# Exploring a minibinder for an AAA family ATPase

The target is an AAA family ATPase from the Terrabacteria group.

Target sequence: MGIINAINRKALINKFLFQGPPGTGKTESAKQIARILNRDLFIIDSNNIIDSHLGQTGKNISELFAAINNISLPEKVIICFDEIDALALERVDQKDVREMGRVTTSILKALDNLNENIILIATTNLFKHFDRALSRRFDLVLNFNRYQRQDLIDISEIILNINS

Starting minibinder: MGAVLEPEPTPGHPVYRLVFIDDPEEVRRYNEAARAGRYAAPPDMSAEEYQRIREANFAILLDFFERLAAQ

Structure prediction before any mutation:
């Protein structure tokens, strides 16, 4: 196992999903990780991307990630998507199943094409209902529970050990 | 309505939240404060070069969100 991890050090882990109930410190943990890693943190409320016009949410996602991929010095940046499940909730219109699929496909494509030097942290309160293909696109899924110990230093050390 | 990069109140590290604000004077004030922040550059880079990069990245993100707000 240790030898495999050493060989895979160049296979960067840069996409993190923080899941758990509201008020468990998911977004605050992203802020502390940014401080420890000395990276600029941009927090995006996922609700701001949603649009009710047909096809527009998927376009917004594609254009946002094109902008993110144009960031200079990506190794100094963390992007935090707060409440990423909101992108699915706005599409709970039973008449628009194809639009639900297009938004999910846009997110999957965007995650696959993300600049590997950018760290992306997404938060969700609704992991039980989270699309499985979407969850598999994250390199690490971390469970935040108000009744369990949180260890921000351990998360940061995982990031530092993989990216060093 | 405009987009801002609202700085977090805690000192010394660049954490910004993207928010939409109705008052154009508040938009200008928040974005001026965000751009005015000074942070430690990487060891292989001058402070001036790092500041130019930070400002370019602000422009990239704000331009997208300002277009979004205009929709």
């Amino acid at each position: 196992m240790g030898i495999i991890n050493a060989i895979n050090r160049k296979a960067l882990i840069n996409k993190f999903l923080f899941q758990g109930p509201p008020g468990t410190g998911k977004t605050e943990s992203a802020k502390q990780i940014a401080r420890i890693l000395n990276r600029d943190l941009f927090i995006i409320d996922s609700n701001n991307i949603i649009d009710s016009h047909l096809g527009q949410t998927g376009k917004n996602i594609s254009e946002l990630f094109a902008a993110i991929n144009n960031i200079s010095l990506p190794e100094k940046v963390i992007i935090c998507f707060d409440e990423i499940d909101a992108l699915a909730l706005e599409r709970v219109d039973q008449k628009d199943v194809r639009e639900m699929g297009r938004v999910t496909t846009s997110i999957l494509k965007a995650l696959d094409n993300l600049n590997e030097n950018i760290i992306l942290i997404a938060t969700t309160n609704l992991f039980k209902h989270f699309d499985r293909a979407l969850s598999r696109r994250f390199d690490l899924v971390l469970n935040f529970n108000r009744y369990q110990r949180q260890d921000l230093i351990d998360i940061s050390e995982i990031i530092l050990n993989i990216n060093s | 309505m405009g987009a801002v990069l609202e700085p977090e109140p805690t000192p010394g590290h660049p954490v910004y939240r993207l928010v939409f604000i109705d008052d154009p004077e508040e938009v200008r004030r928040y974005n001026e404060a965000a751009r005015a922040g000074r942070y430690a550059a990487p060891p292989d880079m001058s402070a001036e070069e790092y500041q130019r990069i930070r400002e370019a990245n602000f422009a990239i993100l704000l331009d997208f969100f300002e277009r979004l707000a205009a929709q």

Every structure and outcome here is a computed prediction, and no binding has been measured.

## 1. Histidine at position 54

If we change the binder's R to H at position 54, do we lose predicted affinity? Yes, it falls sharply.

R54, in the binder's second helix, forms a salt bridge with target D40. With histidine there, the binder cannot be placed on the target with any confidence. Histidine is shorter and usually neutral, so it probably lacks the reach and charge this pairing needs. The starting design remains the incumbent, the best so far and the basis for the next replacement.

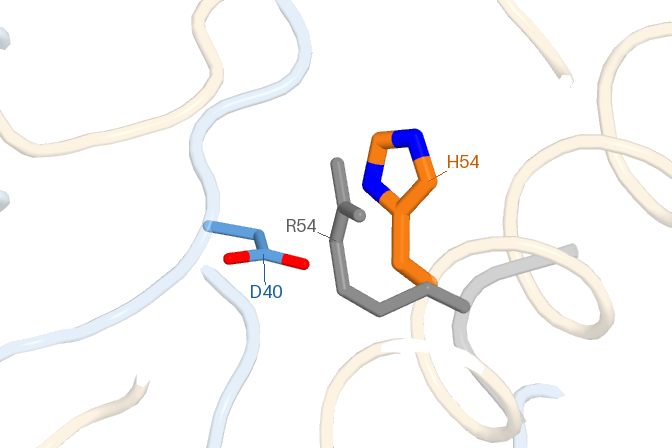
R to H at position 54 near target D40, with the old side chain gray, the new one orange and the target residue blue. Only one of the repeated predictions is pictured each time, with dashes for its possible hydrogen bonds; a bond that most other predictions lack is treated as absent in the text.

## 2. Aspartate at position 17

With R to D at position 17, is the binder predicted to hold onto the target as well as before? No, it holds on far less well.

From the binder's second strand, R17 rests against target I43 and pairs with D82, although it also lies near the target's positive K31. The aspartate design docks differently, with D17 only grazing target L152. Reversing the charge likely turns attraction to D82 into repulsion.

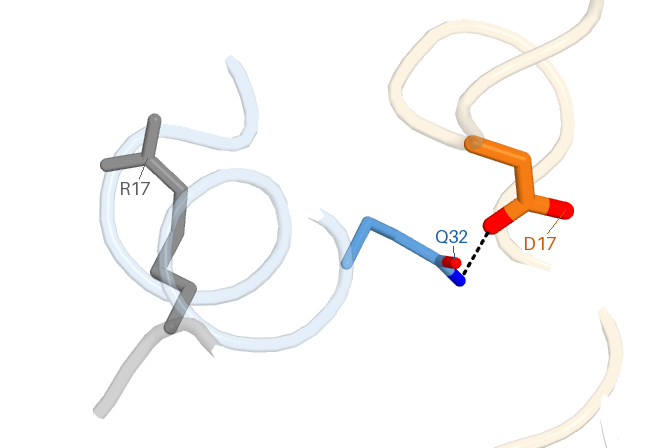
R to D at position 17 with target Q32, the old binder overlaid on the new pose.

## 3. Glutamate at position 58

Does F to E at position 58 make this a weaker binder in the prediction? Yes, much weaker.

F58, in the binder's second helix, leans on target F42. Glutamate hardly reaches that ring, and binder P14 also loses its backbone hydrogen bond to target L41. A charged group that prefers water is probably a poor partner for this aromatic surface.

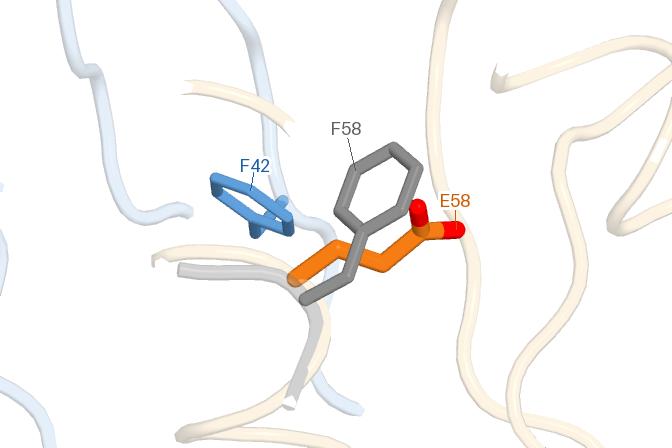
F to E at position 58 beside target F42.

## 4. Tyrosine at position 17

True or false: relative to the incumbent, R to Y at position 17 is predicted to favor binding. False; it disfavors binding.

Tyrosine keeps neither of arginine's contacts with target I43 and D82, and finds no lasting substitute. The binder shifts, its E8 losing a salt bridge to target K31 and its H13 no longer nestling against target A34. Since both an acidic and an aromatic replacement do worse, arginine's long, positive side chain seems worth the nearby like charge.

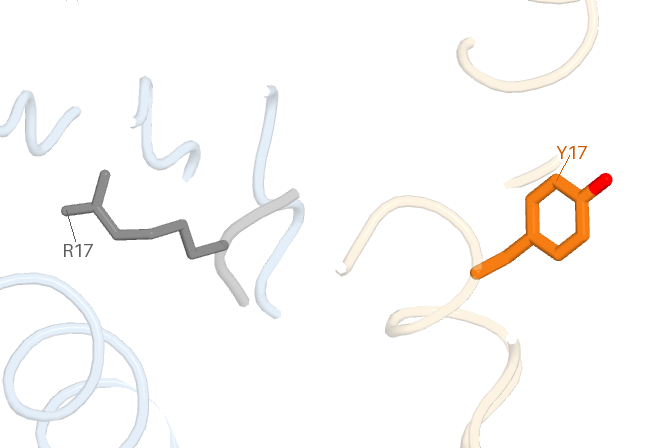
R to Y at position 17, the old binder overlaid on the new pose.

## 5. Serine at position 45

Does M to S at position 45 damage modelled binding? It does; binding suffers badly.

M45 reaches from a binder loop to target L73, a pairing of greasy side chains. The serine design has no reliable predicted placement. Small, polar serine presumably cannot cover the leucine as methionine does.

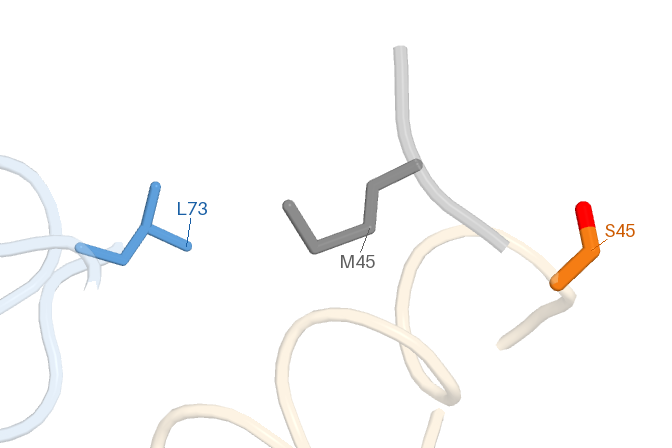
M to S at position 45 near target L73, the variant overlaid on the earlier design's pose.

## 6. Methionine at position 20

If we change F to M at position 20, do we lose predicted affinity? Yes, it falls.

F20, on the binder's second strand, lies against target N48, which methionine only brushes. Both binder side chains are hydrophobic, so the difference may be shape: a flat, rigid ring offers a broader face than a flexible chain.

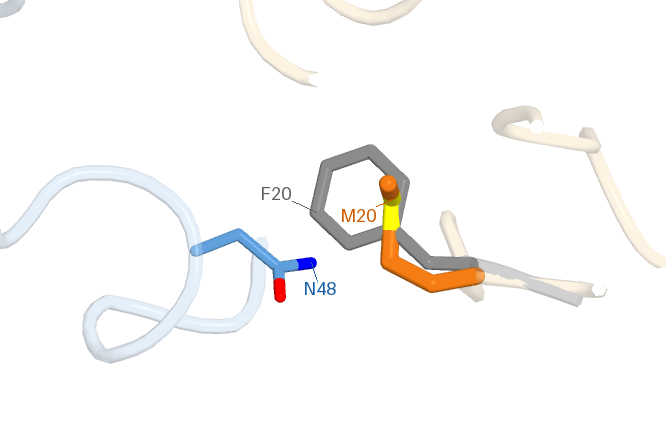
F to M at position 20 beside target N48.

## 7. Phenylalanine at position 14

With P to F at position 14, is the binder expected to hold on as well as before? No, it holds on less well.

Binder P14 sits in the loop just before the second strand, touching target D40 and making a backbone hydrogen bond to target L41. Phenylalanine only skims these residues, and neighboring binder H13 loses its hydrogen bond to the backbone of target R39. Proline's restricted backbone may hold this loop in a shape that fits.

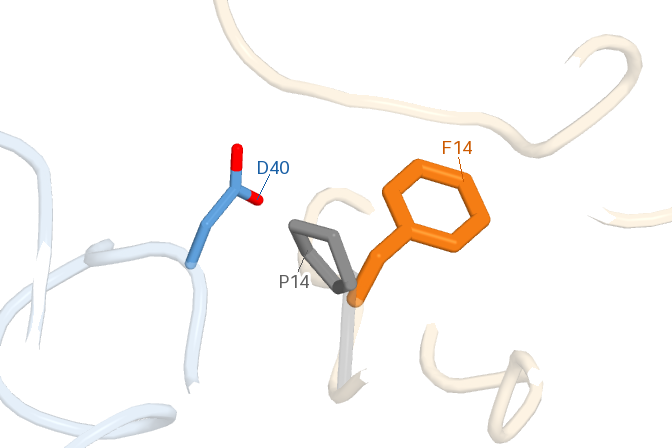
P to F at position 14 near target D40.

## 8. Methionine at position 15

Does V to M at position 15 make the design a weaker binder in the prediction? No, a much stronger one.

V15, on the binder's second strand, contacts target K31 and L41. Methionine keeps both and extends to target R35, while binder E8 gains contact with target I43. Lysine and arginine have long hydrocarbon stems beneath their charged tips, and methionine probably fits along them better than short valine does. This design becomes the incumbent, so M15 is carried forward.

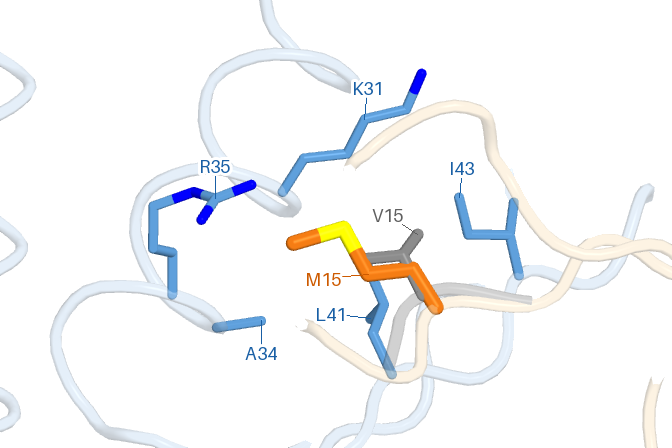
V to M at position 15 among target K31, A34, R35, L41 and I43.

## 9. Isoleucine at position 10

True or false: relative to the incumbent, T to I at position 10 is predicted to favor binding. False; it strongly disfavors binding.

T10, in a binder loop, makes only glancing contact with target R35, and isoleucine has no consistent partner. The binder shifts: its E8 leaves target K31 and I43, although its Y50 gains contact with target L73 and K76. Threonine's own light contact cannot explain so large a loss, so an effect on loop shape is possible.

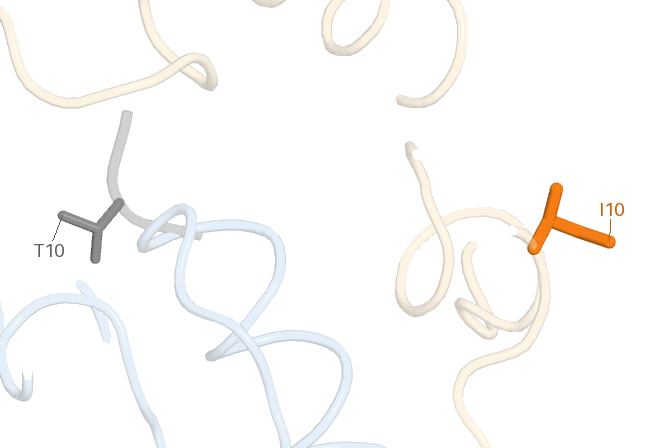
T to I at position 10, the old binder overlaid on the new pose.

## 10. Leucine at position 53

Does I to L at position 53 damage modelled binding? It doesn't; binding stays about the same.

I53, in the binder's second helix, sits against target S72 and L73. Leucine keeps those contacts and adds target K76, and binder P42 now meets target N38. The site appears to accept either of these equally sized hydrophobic side chains. With no clear gain, the incumbent keeps I53.

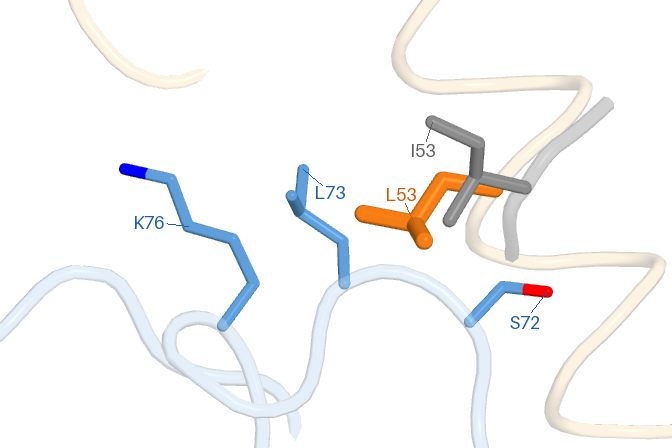
I to L at position 53 beside target S72, L73 and K76.

## 11. Leucine at position 20

If we change F to L at position 20, do we lose predicted affinity? Yes, it falls steeply.

Leucine still touches target N48, so the local contact does not explain the drop. Farther away, binder R54 gains a salt bridge to target D40, while binder P14 loses both its contact with D40 and its backbone hydrogen bond to target L41. Together with the methionine design, this suggests that hydrophobicity alone cannot replace the ring.

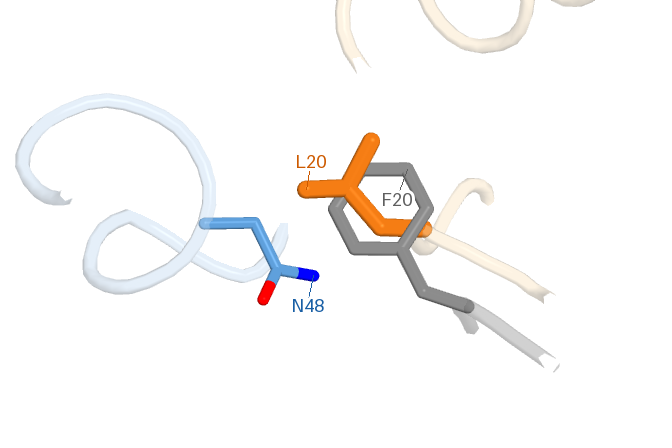
F to L at position 20 beside target N48.

## 12. Histidine at position 45

With M to H at position 45, is the binder predicted to hold on as well as before? No, it holds on far less well.

The incumbent's M45 covers target L73, whereas the histidine design yields no trustworthy docking arrangement. Histidine is much larger than serine, yet it also fares badly. That points to a need for nonpolar character, beyond simple bulk.

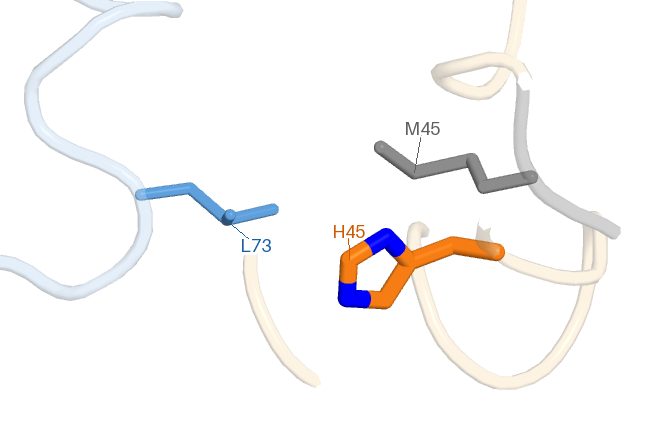
M to H at position 45 near target L73.

## 13. Phenylalanine at position 14, alongside M15

Now that the binder carries M15, does P to F at position 14 make it weaker in the prediction? Yes, much weaker.

Phenylalanine gives up proline's contacts with target D40 and L41 and settles against nothing else on the target. Binder E8 also loses its salt bridge to target K31. Gains at binder Y50 and R54 do not compensate, and the loop seems to prefer proline with either neighbor.

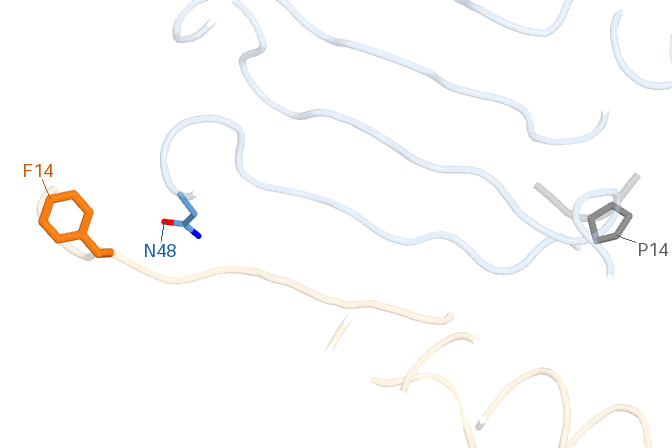
P to F at position 14 with target N48, the old binder overlaid on the new pose.

## 14. Phenylalanine at position 61

True or false: relative to the incumbent, L to F at position 61 is predicted to favor binding. False; it strongly disfavors binding.

L61, in the binder's second helix, contacts target F42. Phenylalanine keeps that contact and also reaches target L64, I68, I71 and I79. Elsewhere, however, binder E8, L18 and Y50 lose their packing against target I43, N48 and D40, respectively. The larger ring may act as a wedge, touching more of the target while unsettling the wider fit.

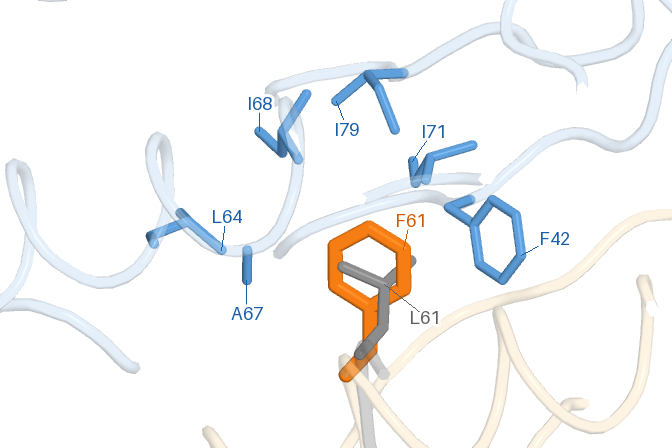
L to F at position 61 among target F42, L64, A67, I68, I71 and I79.

## 15. Glycine at position 13

Does H to G at position 13 damage modelled binding? It does; binding suffers greatly.

From its loop, binder H13 hydrogen-bonds to the backbone of target A34 and R39 and tucks against target A34, R35 and N38. Glycine maintains none of this. Removing the side chain probably costs the loop an anchor while also making it floppier.

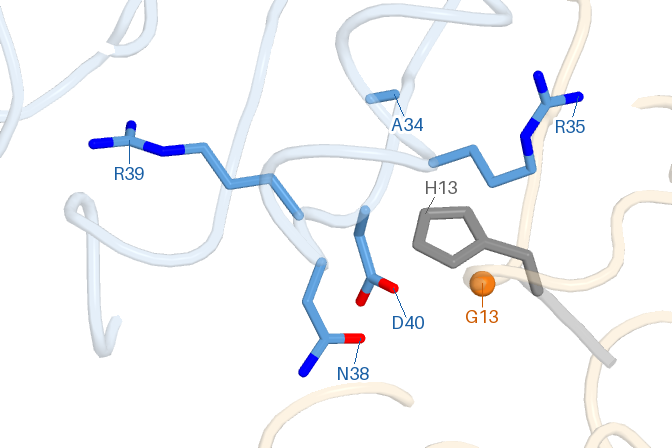
H to G at position 13 near target A34, R35, N38, R39 and D40.

## 16. Isoleucine at position 18

If we change L to I at position 18, do we lose predicted affinity? No, we gain it.

In the incumbent, L18 on the second strand makes a backbone hydrogen bond with target I43 and touches target N48. Isoleucine keeps only the hydrogen bond. Meanwhile, binder F58 gains contact with target F42, and binder R17 is no longer close to the like charge of target K31.

Isoleucine branches near the backbone and tends to favor strands, so it may help by steadying this one. This design becomes the incumbent, carrying both M15 and I18.

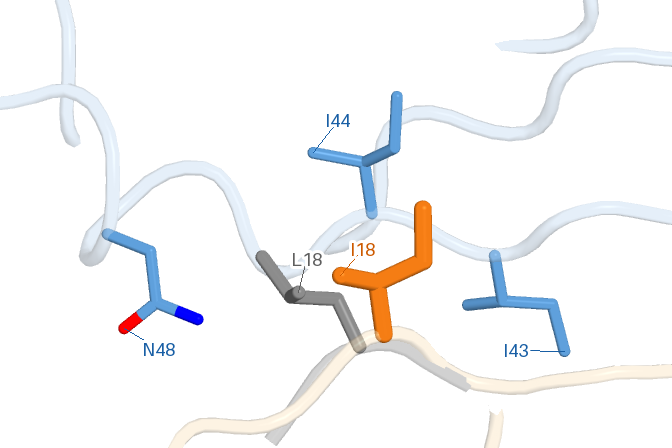
L to I at position 18 beside target I43, I44 and N48.

## 17. Histidine at position 54, alongside M15 and I18

With R to H at position 54, is this incumbent expected to hold on as well as before? No, it holds on far less well.

Arginine's salt bridge to target D40 dwindles to a marginal contact with histidine. Along the same helix, binder F58 and F64 lose their packing against target F42 and N60, respectively. As in the first design, length and positive charge appear to matter here.

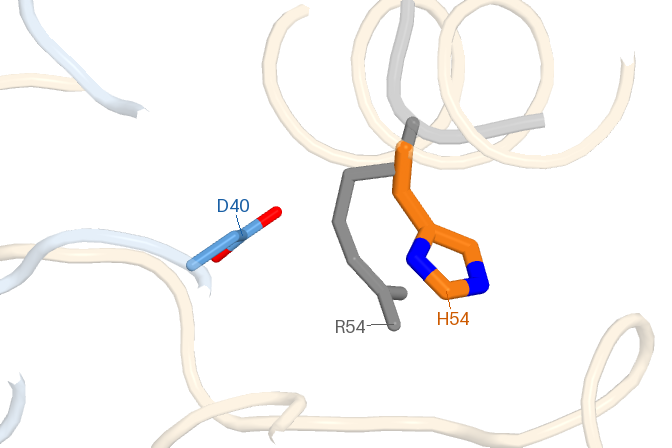
R to H at position 54 near target D40.

## The resulting binder

The best overall is design 16, which combines V to M at position 15 with L to I at position 18. It is predicted to bind far better than the starting design, and its interface is modelled with confidence.

Final sequence: MGAVLEPEPTPGHPMYRIVFIDDPEEVRRYNEAARAGRYAAPPDMSAEEYQRIREANFAILLDFFERLAAQ

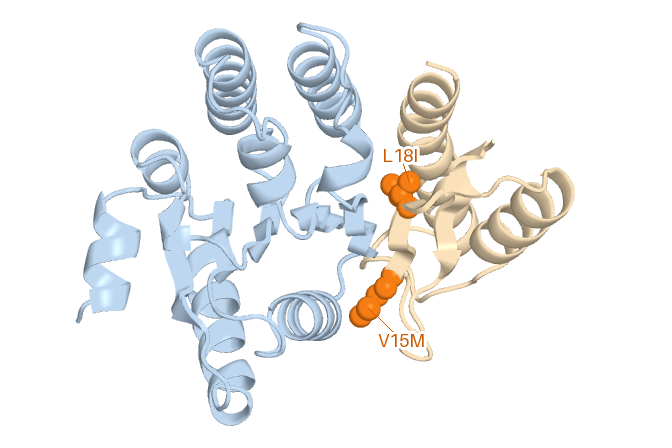
The whole final complex, with the target pale blue, the binder pale orange and the changed side chains, M15 and I18, as orange spheres.

## What this target wants from a binder

The predictions favor a binder strand that pairs with the target's backbone at L41 and I43. Along it, they prefer methionine at position 15 to reach target R35, arginine at 17 to pair with target D82, strand-friendly isoleucine at 18, and an aromatic ring at 20 against target N48. The preceding binder loop does best with T10, hydrogen-bonding H13 and rigid P14 intact.

On the binder's second helix, they favor a long, positive side chain at 54 opposite target D40, with phenylalanine at 58 and leucine at 61 against target F42. Target L73 is best served by nonpolar partners: methionine at binder loop position 45, and either isoleucine or leucine at 53.

The predictions argue against removing the salt-bridging arginines, putting polar residues at 45 or 58, trading the ring at 20 for a nonaromatic chain, or enlarging 61 to phenylalanine. Extra contacts at one position seem to help only when the rest of the interface stays seated.